Side-chain changes in a minibinder against a response regulator

Target, a response regulator or possibly one domain of it: MIKNLSILLVEDDDVAAEAVTRSLKKVDPKIKIIWKQNGKLALDALREKAQQKEISEPYLVLLDLNMPVMNGFEFLEHIRKDEKLNDTVVFILTTSNEDNDRTRAYHNNVAGYMVKHAIGPQFAKLATLMDAYIHAVELE

Starting binder, 77 residues: RLGRLLRRFDFELSFLGDDILVVHLVARDEAARRRFPIDPDDAPEPVDPSRLSPEERREYARRADEHFERIVDAFRR

The two are predicted to dock like this:
């Protein structure tokens, strides 16, 4: 059983954010979901976690690439340059299906890349995989 | 720490068309490999789906789903 897992959901579309949240809660209702509407808000939250405990370990990031203010690539580049955040586990969840975006994301060491039109059946598979993996790695 | 443990594997997800998910899970070290003995060679190689006939695509999808289920089963044990 996973305890205290936090998911930082970085997504500007509130309908998509609600759908993702519902799917994750069905997998494990104890998952804490912190929703930020753009990359700047997400980055601020991560940099404040040591002081404020808004986002506690263990955590992972679900990241949309196409956002206003600070897009997903800008966010990725910032966290990969940050000495304390550079190992953050990120899964991309985006509307982009361009090969260039996929290549750029993997150059920034994302764990996976999902195109949003697959939200539903394929997202349930992702949620299943995440739940199984987190349970298996024995966080205690 | 979860972050440290999650970094013991490289996860690569390939979404091919609307219906195929290929998961590559590659252990970064020997301890992770022994703890979770999932053979990455069992995963089909990502391919351009436009190069597959309909029958080849169905078989590819079946192999991808089978490997996905093995990963999930291994982690749930």
């Amino acid at each position: 059983m996973i305890k205290n897992l936090s998911i930082l959901l970085v997504e500007d579309d509130d309908v998509a954010a609600e759908a993702v949240t519902r799917s994750l809660k069905k997998v494990d209702p104890k998952i804490k979901i912190i929703w930020k509407q753009n990359g700047k808000l997400a980055l601020d939250a991560l940099r404040e976690k040591a002081q404020q405990k808004e986002i506690s370990e263990p955590y992972l990031v679900l990241l949309d690439l196409n956002m206003p203010v600070m897009n997903g690539f800008e966010f990725l580049e910032h966290i990969r340059k940050d000495e304390k955040l550079n190992d953050t586990v990120v899964f991309i969840l985006t509307t982009s299906n361009e090969d260039n975006d996929r290549t750029r994301a993997y150059h920034n060491n994302v764990a996976g890349y999902m195109v949003k039109h697959a939200i539903g059946p394929q997202f349930a598979k992702l949620a299943t995989l995440m739940d199984a993996y987190i349970h298996a790695v024995e966080l205690e | 720490r979860l972050g440290r443990l999650l970094r013991r594997f490289d996860f690569e997800l390939s979404f091919l068309g609307d219906d195929i998910l290929v998961v590559h899970l590659v252990a970064r070290d020997e301890a992770a490999r022994r703890r979770f003995p999932i053979d990455p060679d069992d995963a089909p190689e990502p391919v351009d789906p436009s190069r597959l006939s309909p029958e080849e695509r169905r078989e590819y999808a079946r192999r991808a789903d089978e490997h996905f289920e093995r990963i999930v089963d291994a982690f749930r044990r």

The site is a face of the target made of helices bearing Tyr106, Lys125, Leu129 and Tyr133, a strand from Gly112 to Val115, and nearby loops. The binder meets it mainly with two strands and its first and third helices. All structures and binding changes here come from a computational model, and none is measured.

Each step modifies the parent, meaning the best design so far. Residues belong to the binder unless marked as the target's.

Step 1 changes Asp10 to Ile, which presumably makes the binder superior to the parent. Asp10, on the first strand, has no stable contact, whereas Ile packs against target Tyr106. An aromatic ring probably suits a hydrocarbon neighbor better than a carboxylate, though the pose also shifts and rearranges the first helix's contacts. This variant becomes the parent.

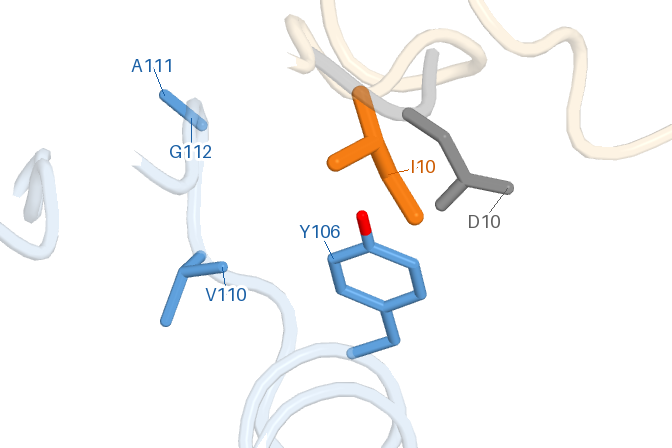
Asp10 to Ile near target Tyr106, Val110, Ala111 and Gly112, with the old binder laid onto the new pose, the old side chain gray, the new one orange and target residues blue. Here and below, any dashes link polar atoms that lie close in one sampled model; the text follows the consensus of the predictions, so the two can differ.

In step 2, the binder with Arg4 to Ile, Leu6 to Tyr and Phe68 to Leu is predicted to underperform the parent. In the first helix, position 4 lets go of target Glu140, and position 6 trades packing on target Tyr133, Ala136 and Val137 for packing on target Asp87 and a backbone hydrogen bond to Tyr133. In the third helix, Leu68 no longer reaches target Thr128. The pose moves too, so no single cause stands out. The parent stays.

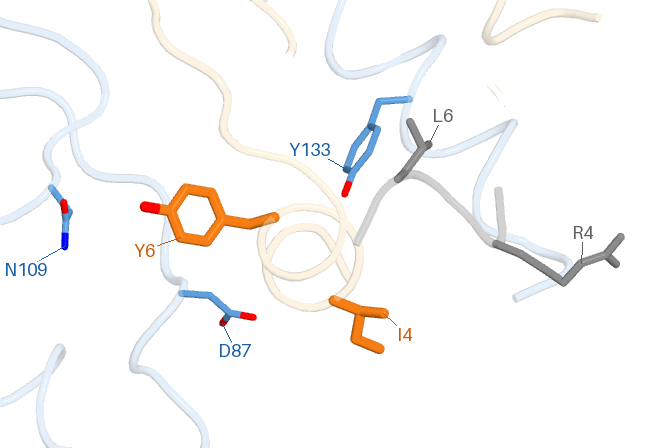
Leu6 to Tyr and Arg4 to Ile near target Asp87, Asn109 and Tyr133, with the old binder laid onto the new pose.

Step 3's variant, with Gly3 to Ala, Arg7 to Lys and Leu21 to Arg, shows sharply reduced predicted binding. Position 3 only grazes the target either way, but Lys7 loses arginine's hydrogen bond to the backbone of target Asp87. On the second strand, Arg21 gives up target Leu126 and reaches target Pro121 and Gln122. Its positive charge beside target Lys125 may add to the cost. All three are dropped.

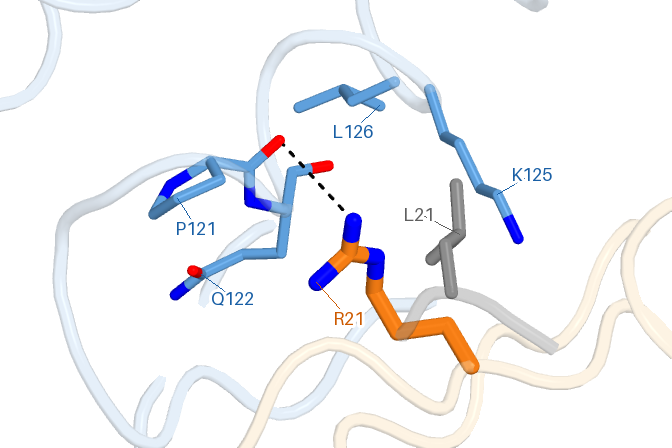
Leu21 to Arg with target Pro121, Gln122, Lys125 and Leu126.

Step 4, Ile20 to Leu, is a predicted setback. Ile20 merely brushes target Gln122 and Leu makes no lasting contact, yet the pose shifts and the backbone hydrogen bond between Phe11 and target Tyr113 disappears. Beta-branched isoleucine may support the second strand better, so it stays.

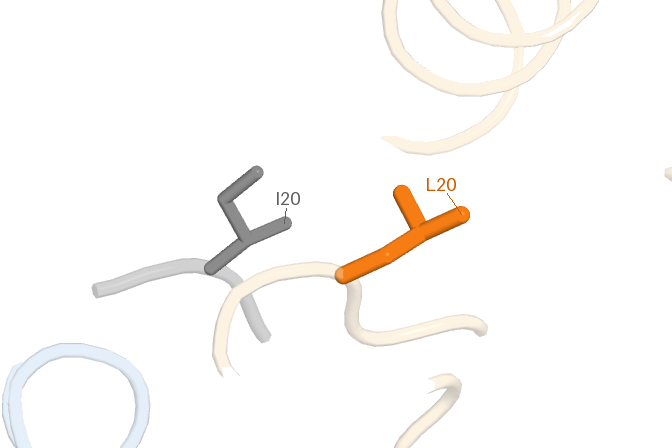
Ile20 to Leu, with no target residue close enough to draw.

Step 5 pairs Leu25 to Pro with His67 to Phe, and expected affinity is compromised. Neither position holds the target before or after, although Leu6 loses its packing on target Tyr133 and Ala136. Proline lacks a backbone NH and could disturb the second strand, but the pair does not isolate it. Neither is kept.

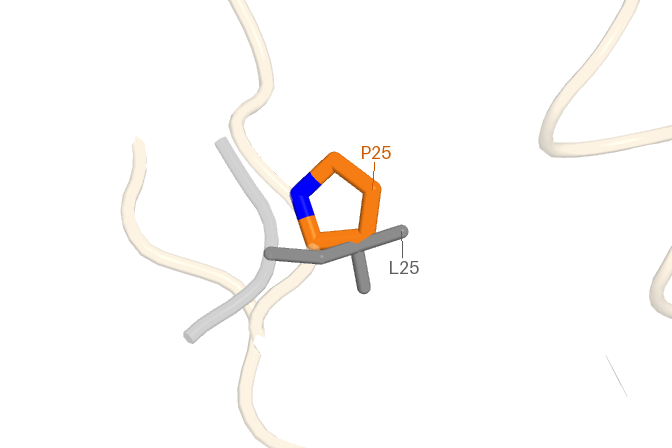
Leu25 to Pro, with no target residue within drawing range.

In step 6, Ala27 to Pro presumably leaves the binder on par with the parent. Neither residue engages the target, and contacts elsewhere are both gained and lost. This spot at the end of the second strand seems to tolerate proline, but the parent stands.

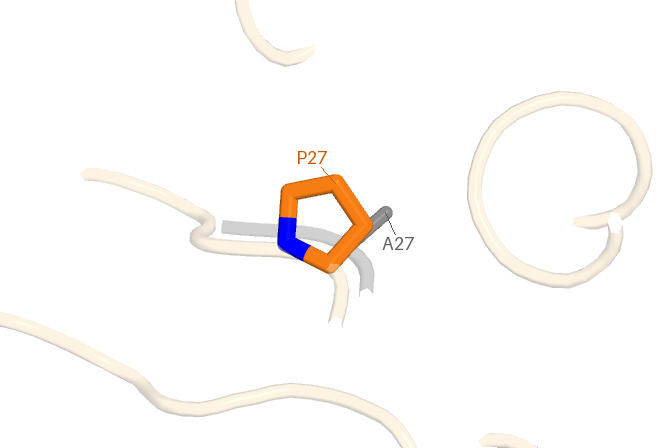
Ala27 to Pro, with no target residue near enough to show.

In step 7, the binder with Asp19 to Ser is predicted to fall short of the parent. Both residues only skim target Gln122 from the second strand, and Ser also skims target Lys125. Removing a negative charge near that lysine could matter, as could the lost hydrogen bond from Glu12 to target Tyr106, but the direct contacts explain little. Asp19 stays.

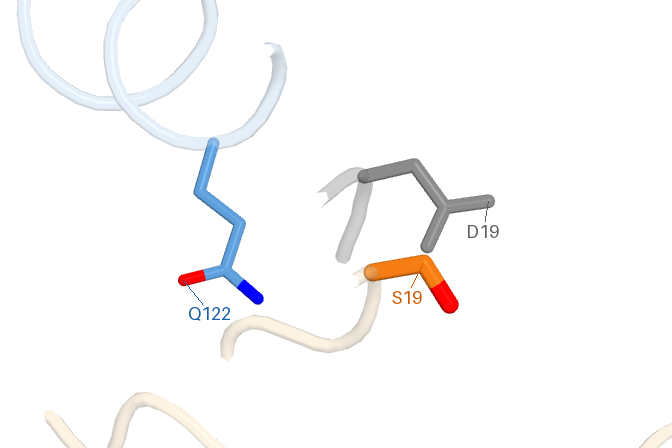
Asp19 to Ser beside target Gln122.

Step 8's Arg28 to Tyr variant shows reduced binding in the model. From its loop, Arg28 hydrogen-bonds to the backbone of target Tyr106 and Val110 and packs on target Asn109. Tyrosine makes no stable contact in this variant, so the loss of that anchor is the likely cost. Arg28 is retained.

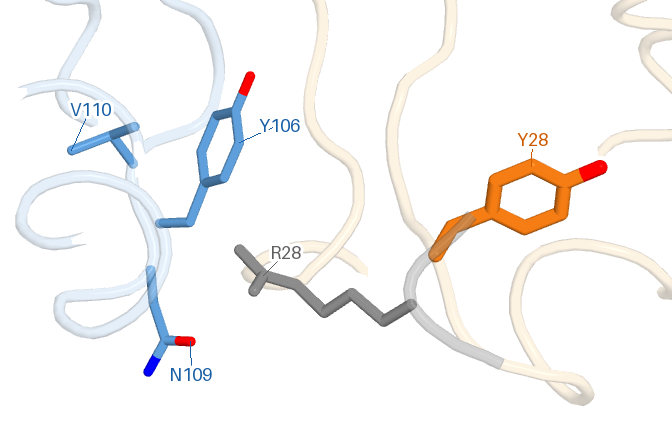
Arg28 to Tyr with target Tyr106, Asn109 and Val110.

Step 9, Arg76 to Met, is a move backward in computed binding. At the end of the third helix, Arg76 forms a salt bridge with target Asp131 and a hydrogen bond to the backbone of target Met1. Methionine keeps the packing on target Ala132 and adds target His135, which apparently does not repay the lost polar bonds. The parent is unchanged.

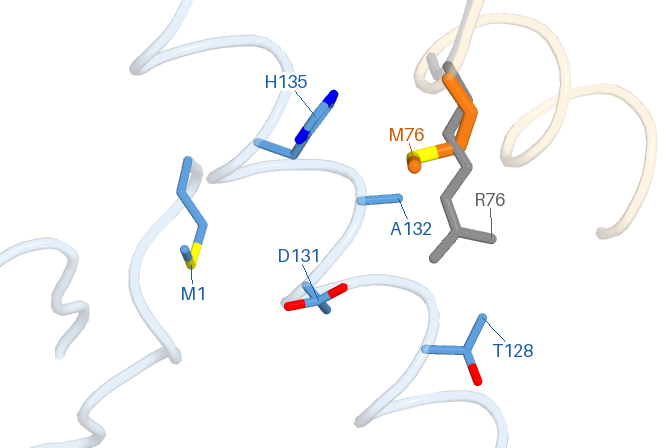
Arg76 to Met with target Met1, Thr128, Asp131, Ala132 and His135.

Step 10 changes Leu13 to Trp, and predicted affinity is severely compromised. Leu13, on the first strand, pairs backbone to backbone with target Tyr113 and packs on target Met114 and Leu129. Tryptophan reaches target Phe91, Gly112 and Leu126 and bonds to the backbone of target Ala111, but the pose shifts and the Tyr113 pairing and Met114 contact vanish. The indole probably does not fit without displacing the strand. Leu13 stays.

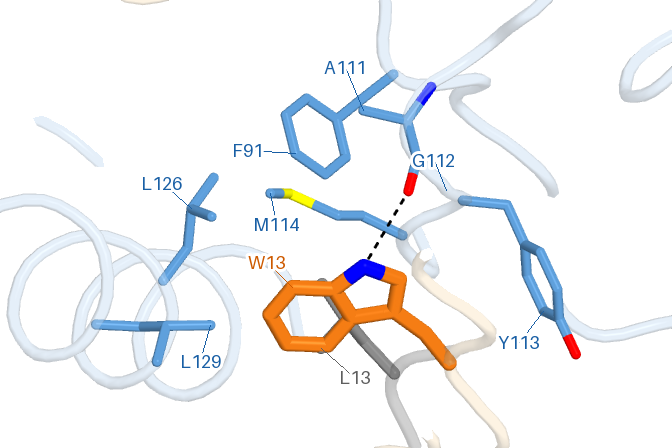
Leu13 to Trp among target Phe91, Ala111, Gly112, Tyr113, Met114, Leu126 and Leu129.

In step 11, Val72 to Ile with Ala74 to Val presumably puts the binder ahead of the parent. Both sit in the third helix. Ile72 keeps valine's contact with target Thr128 and extends to target Leu129, which Phe68 releases, while position 74 stays clear of the target. Better hydrophobic filling is plausible, but the credit cannot be split. Both carry forward.

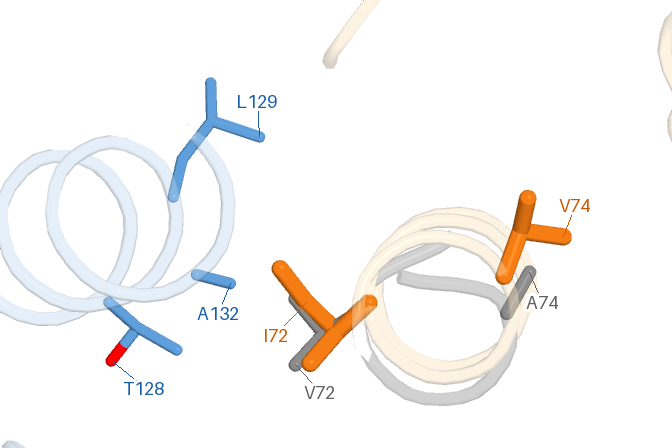
Val72 to Ile and Ala74 to Val, with target Thr128, Leu129 and Ala132.

In step 12, the binder with Ser14 to Asn, Ala31 to Glu and His67 to Phe is predicted to outbind the parent. Asn14, on the first strand, just grazes target Arg102, and the two helical positions make no stable contact before or after. The contacts do not explain the gain. All three enter the parent, including the Phe67 discarded with Pro25 in step 5.

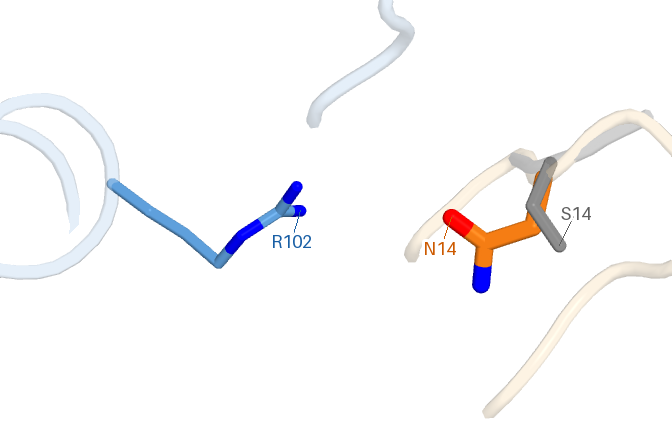
Ser14 to Asn beside target Arg102.

Step 13's variant, with Ile10 to Val, Asp18 to Glu and Arg28 to Tyr, shows essentially unchanged predicted binding. Val10 keeps target Tyr106 and Gly112 and adds target Ala111. In its loop, Glu18 packs on target His117 instead of hydrogen-bonding to it. Unlike in step 8, Tyr28 packs on target Tyr106 and Asn109 and bonds to the backbone of target Val110. That engagement may be why it is tolerated here, though its companions could mask a cost. The parent stands.

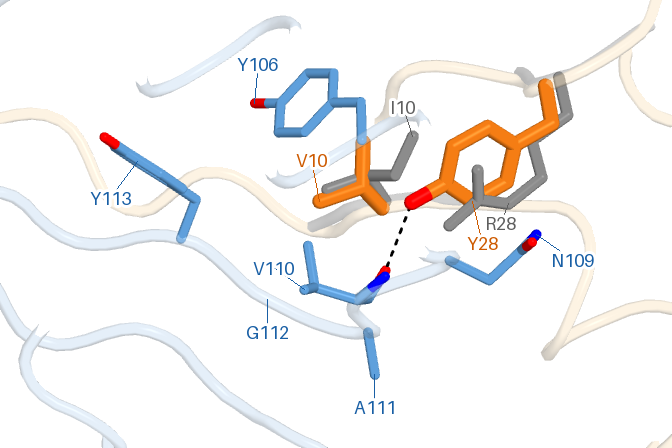
Ile10 to Val and Arg28 to Tyr with target Tyr106, Asn109, Val110, Ala111, Gly112 and Tyr113.

Step 14, combining Leu6 to Val, Phe9 to Asn and Leu13 to Ile, is a large predicted setback. Val6 still packs on target Val137 and adds target Tyr133, while Ile13 keeps the strand pairing but loses target Leu126. Phe9 hardly touches the target, so a polar replacement might instead weaken the binder's own packing. These modest contact changes do not account for the size of the drop, and nothing is kept.

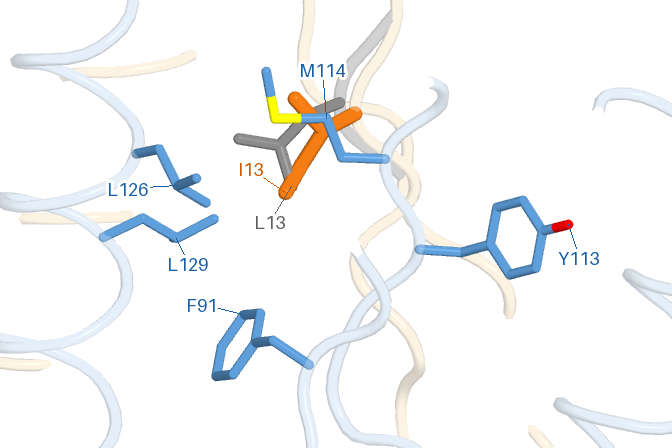
Leu13 to Ile among target Phe91, Tyr113, Met114, Leu126 and Leu129.

Step 15 pairs Arg28 to Ala with Phe68 to Leu, and expected affinity is compromised. Alanine forfeits all of arginine's contacts with target Tyr106, Asn109 and Val110. Leu68 keeps target Lys125 but swaps target Thr128 for Leu129. The lost loop anchor echoes step 8, although Leu68 also featured in step 2 and may share the blame. Both are dropped.

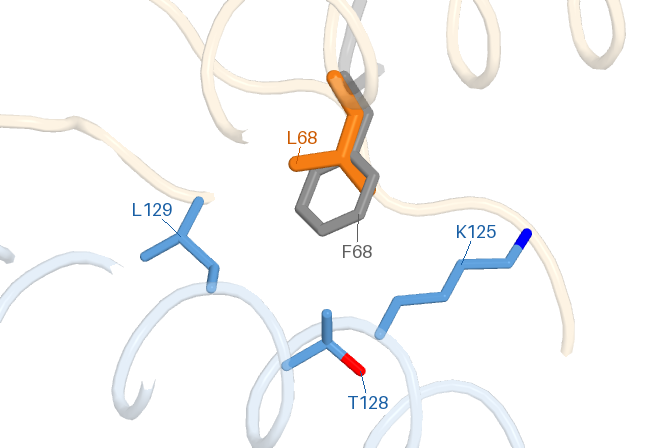
Phe68 to Leu with target Lys125, Thr128 and Leu129.

In step 16, Glu12 to Ile, Leu13 to Phe and Asp18 to Tyr presumably make the binder far inferior to the parent. The model cannot place this variant reliably, so its new contacts are unknown. The substitutions remove Glu12's salt bridge to target Arg102 and hydrogen bond to target Tyr106, enlarge position 13, and replace the carboxylate that bonds to target His117. Any of these could contribute, and the parent stays.

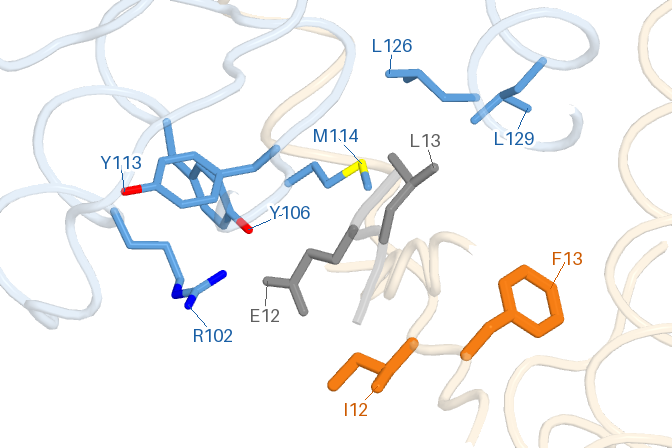
Leu13 to Phe and Glu12 to Ile, laid onto the parent's pose, with target Arg102, Tyr106, Tyr113, Met114, Leu126 and Leu129.

The best design overall comes from step 12 and carries Ile10, Asn14, Glu31, Phe67, Ile72 and Val74. It is predicted to bind far better than the starting binder, with a confidently modelled interface.

Final binder: RLGRLLRRFIFELNFLGDDILVVHLVARDEEARRRFPIDPDDAPEPVDPSRLSPEERREYARRADEFFERIIDVFRR

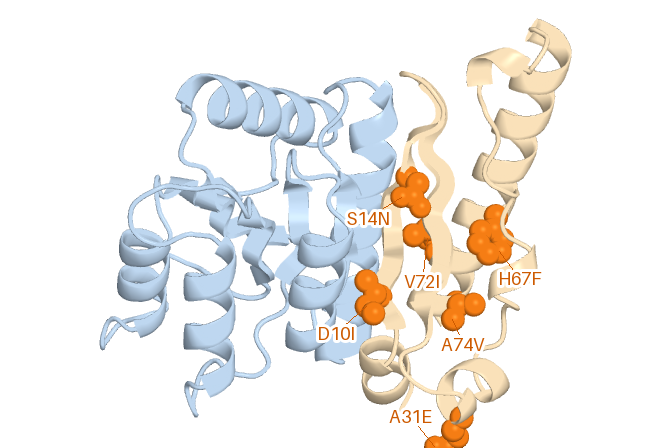
The whole final complex, target pale blue and binder pale orange, with side chains that differ from the start as orange spheres.

The predictions favor a binder whose first strand pairs with target Ala111 and Tyr113 through Phe11 and Leu13. Position 10 wants a branched hydrophobic side chain against target Tyr106, and position 13 does best as leucine against target Met114, Leu126 and Leu129. Leu21, Phe68, Ile72 and Phe75 cover the target helix from Gln122 to Tyr133, though their individual contributions are not isolated.

Around that core, the favored design keeps polar anchors: Arg28 on the backbone of target Tyr106 and Val110, Arg76 near target Met1 and Asp131, and Arg7 at target Asp87. Its acidic Glu12, Asp18 and Asp65 meet target Arg102, His117 and Lys125, respectively. The predictions argue against aromatic bulk at 13, a nonpolar residue at 76, and substitutions that leave 28 out of contact. They also favor keeping Asp19 and Ile20, even though these scarcely reach the target.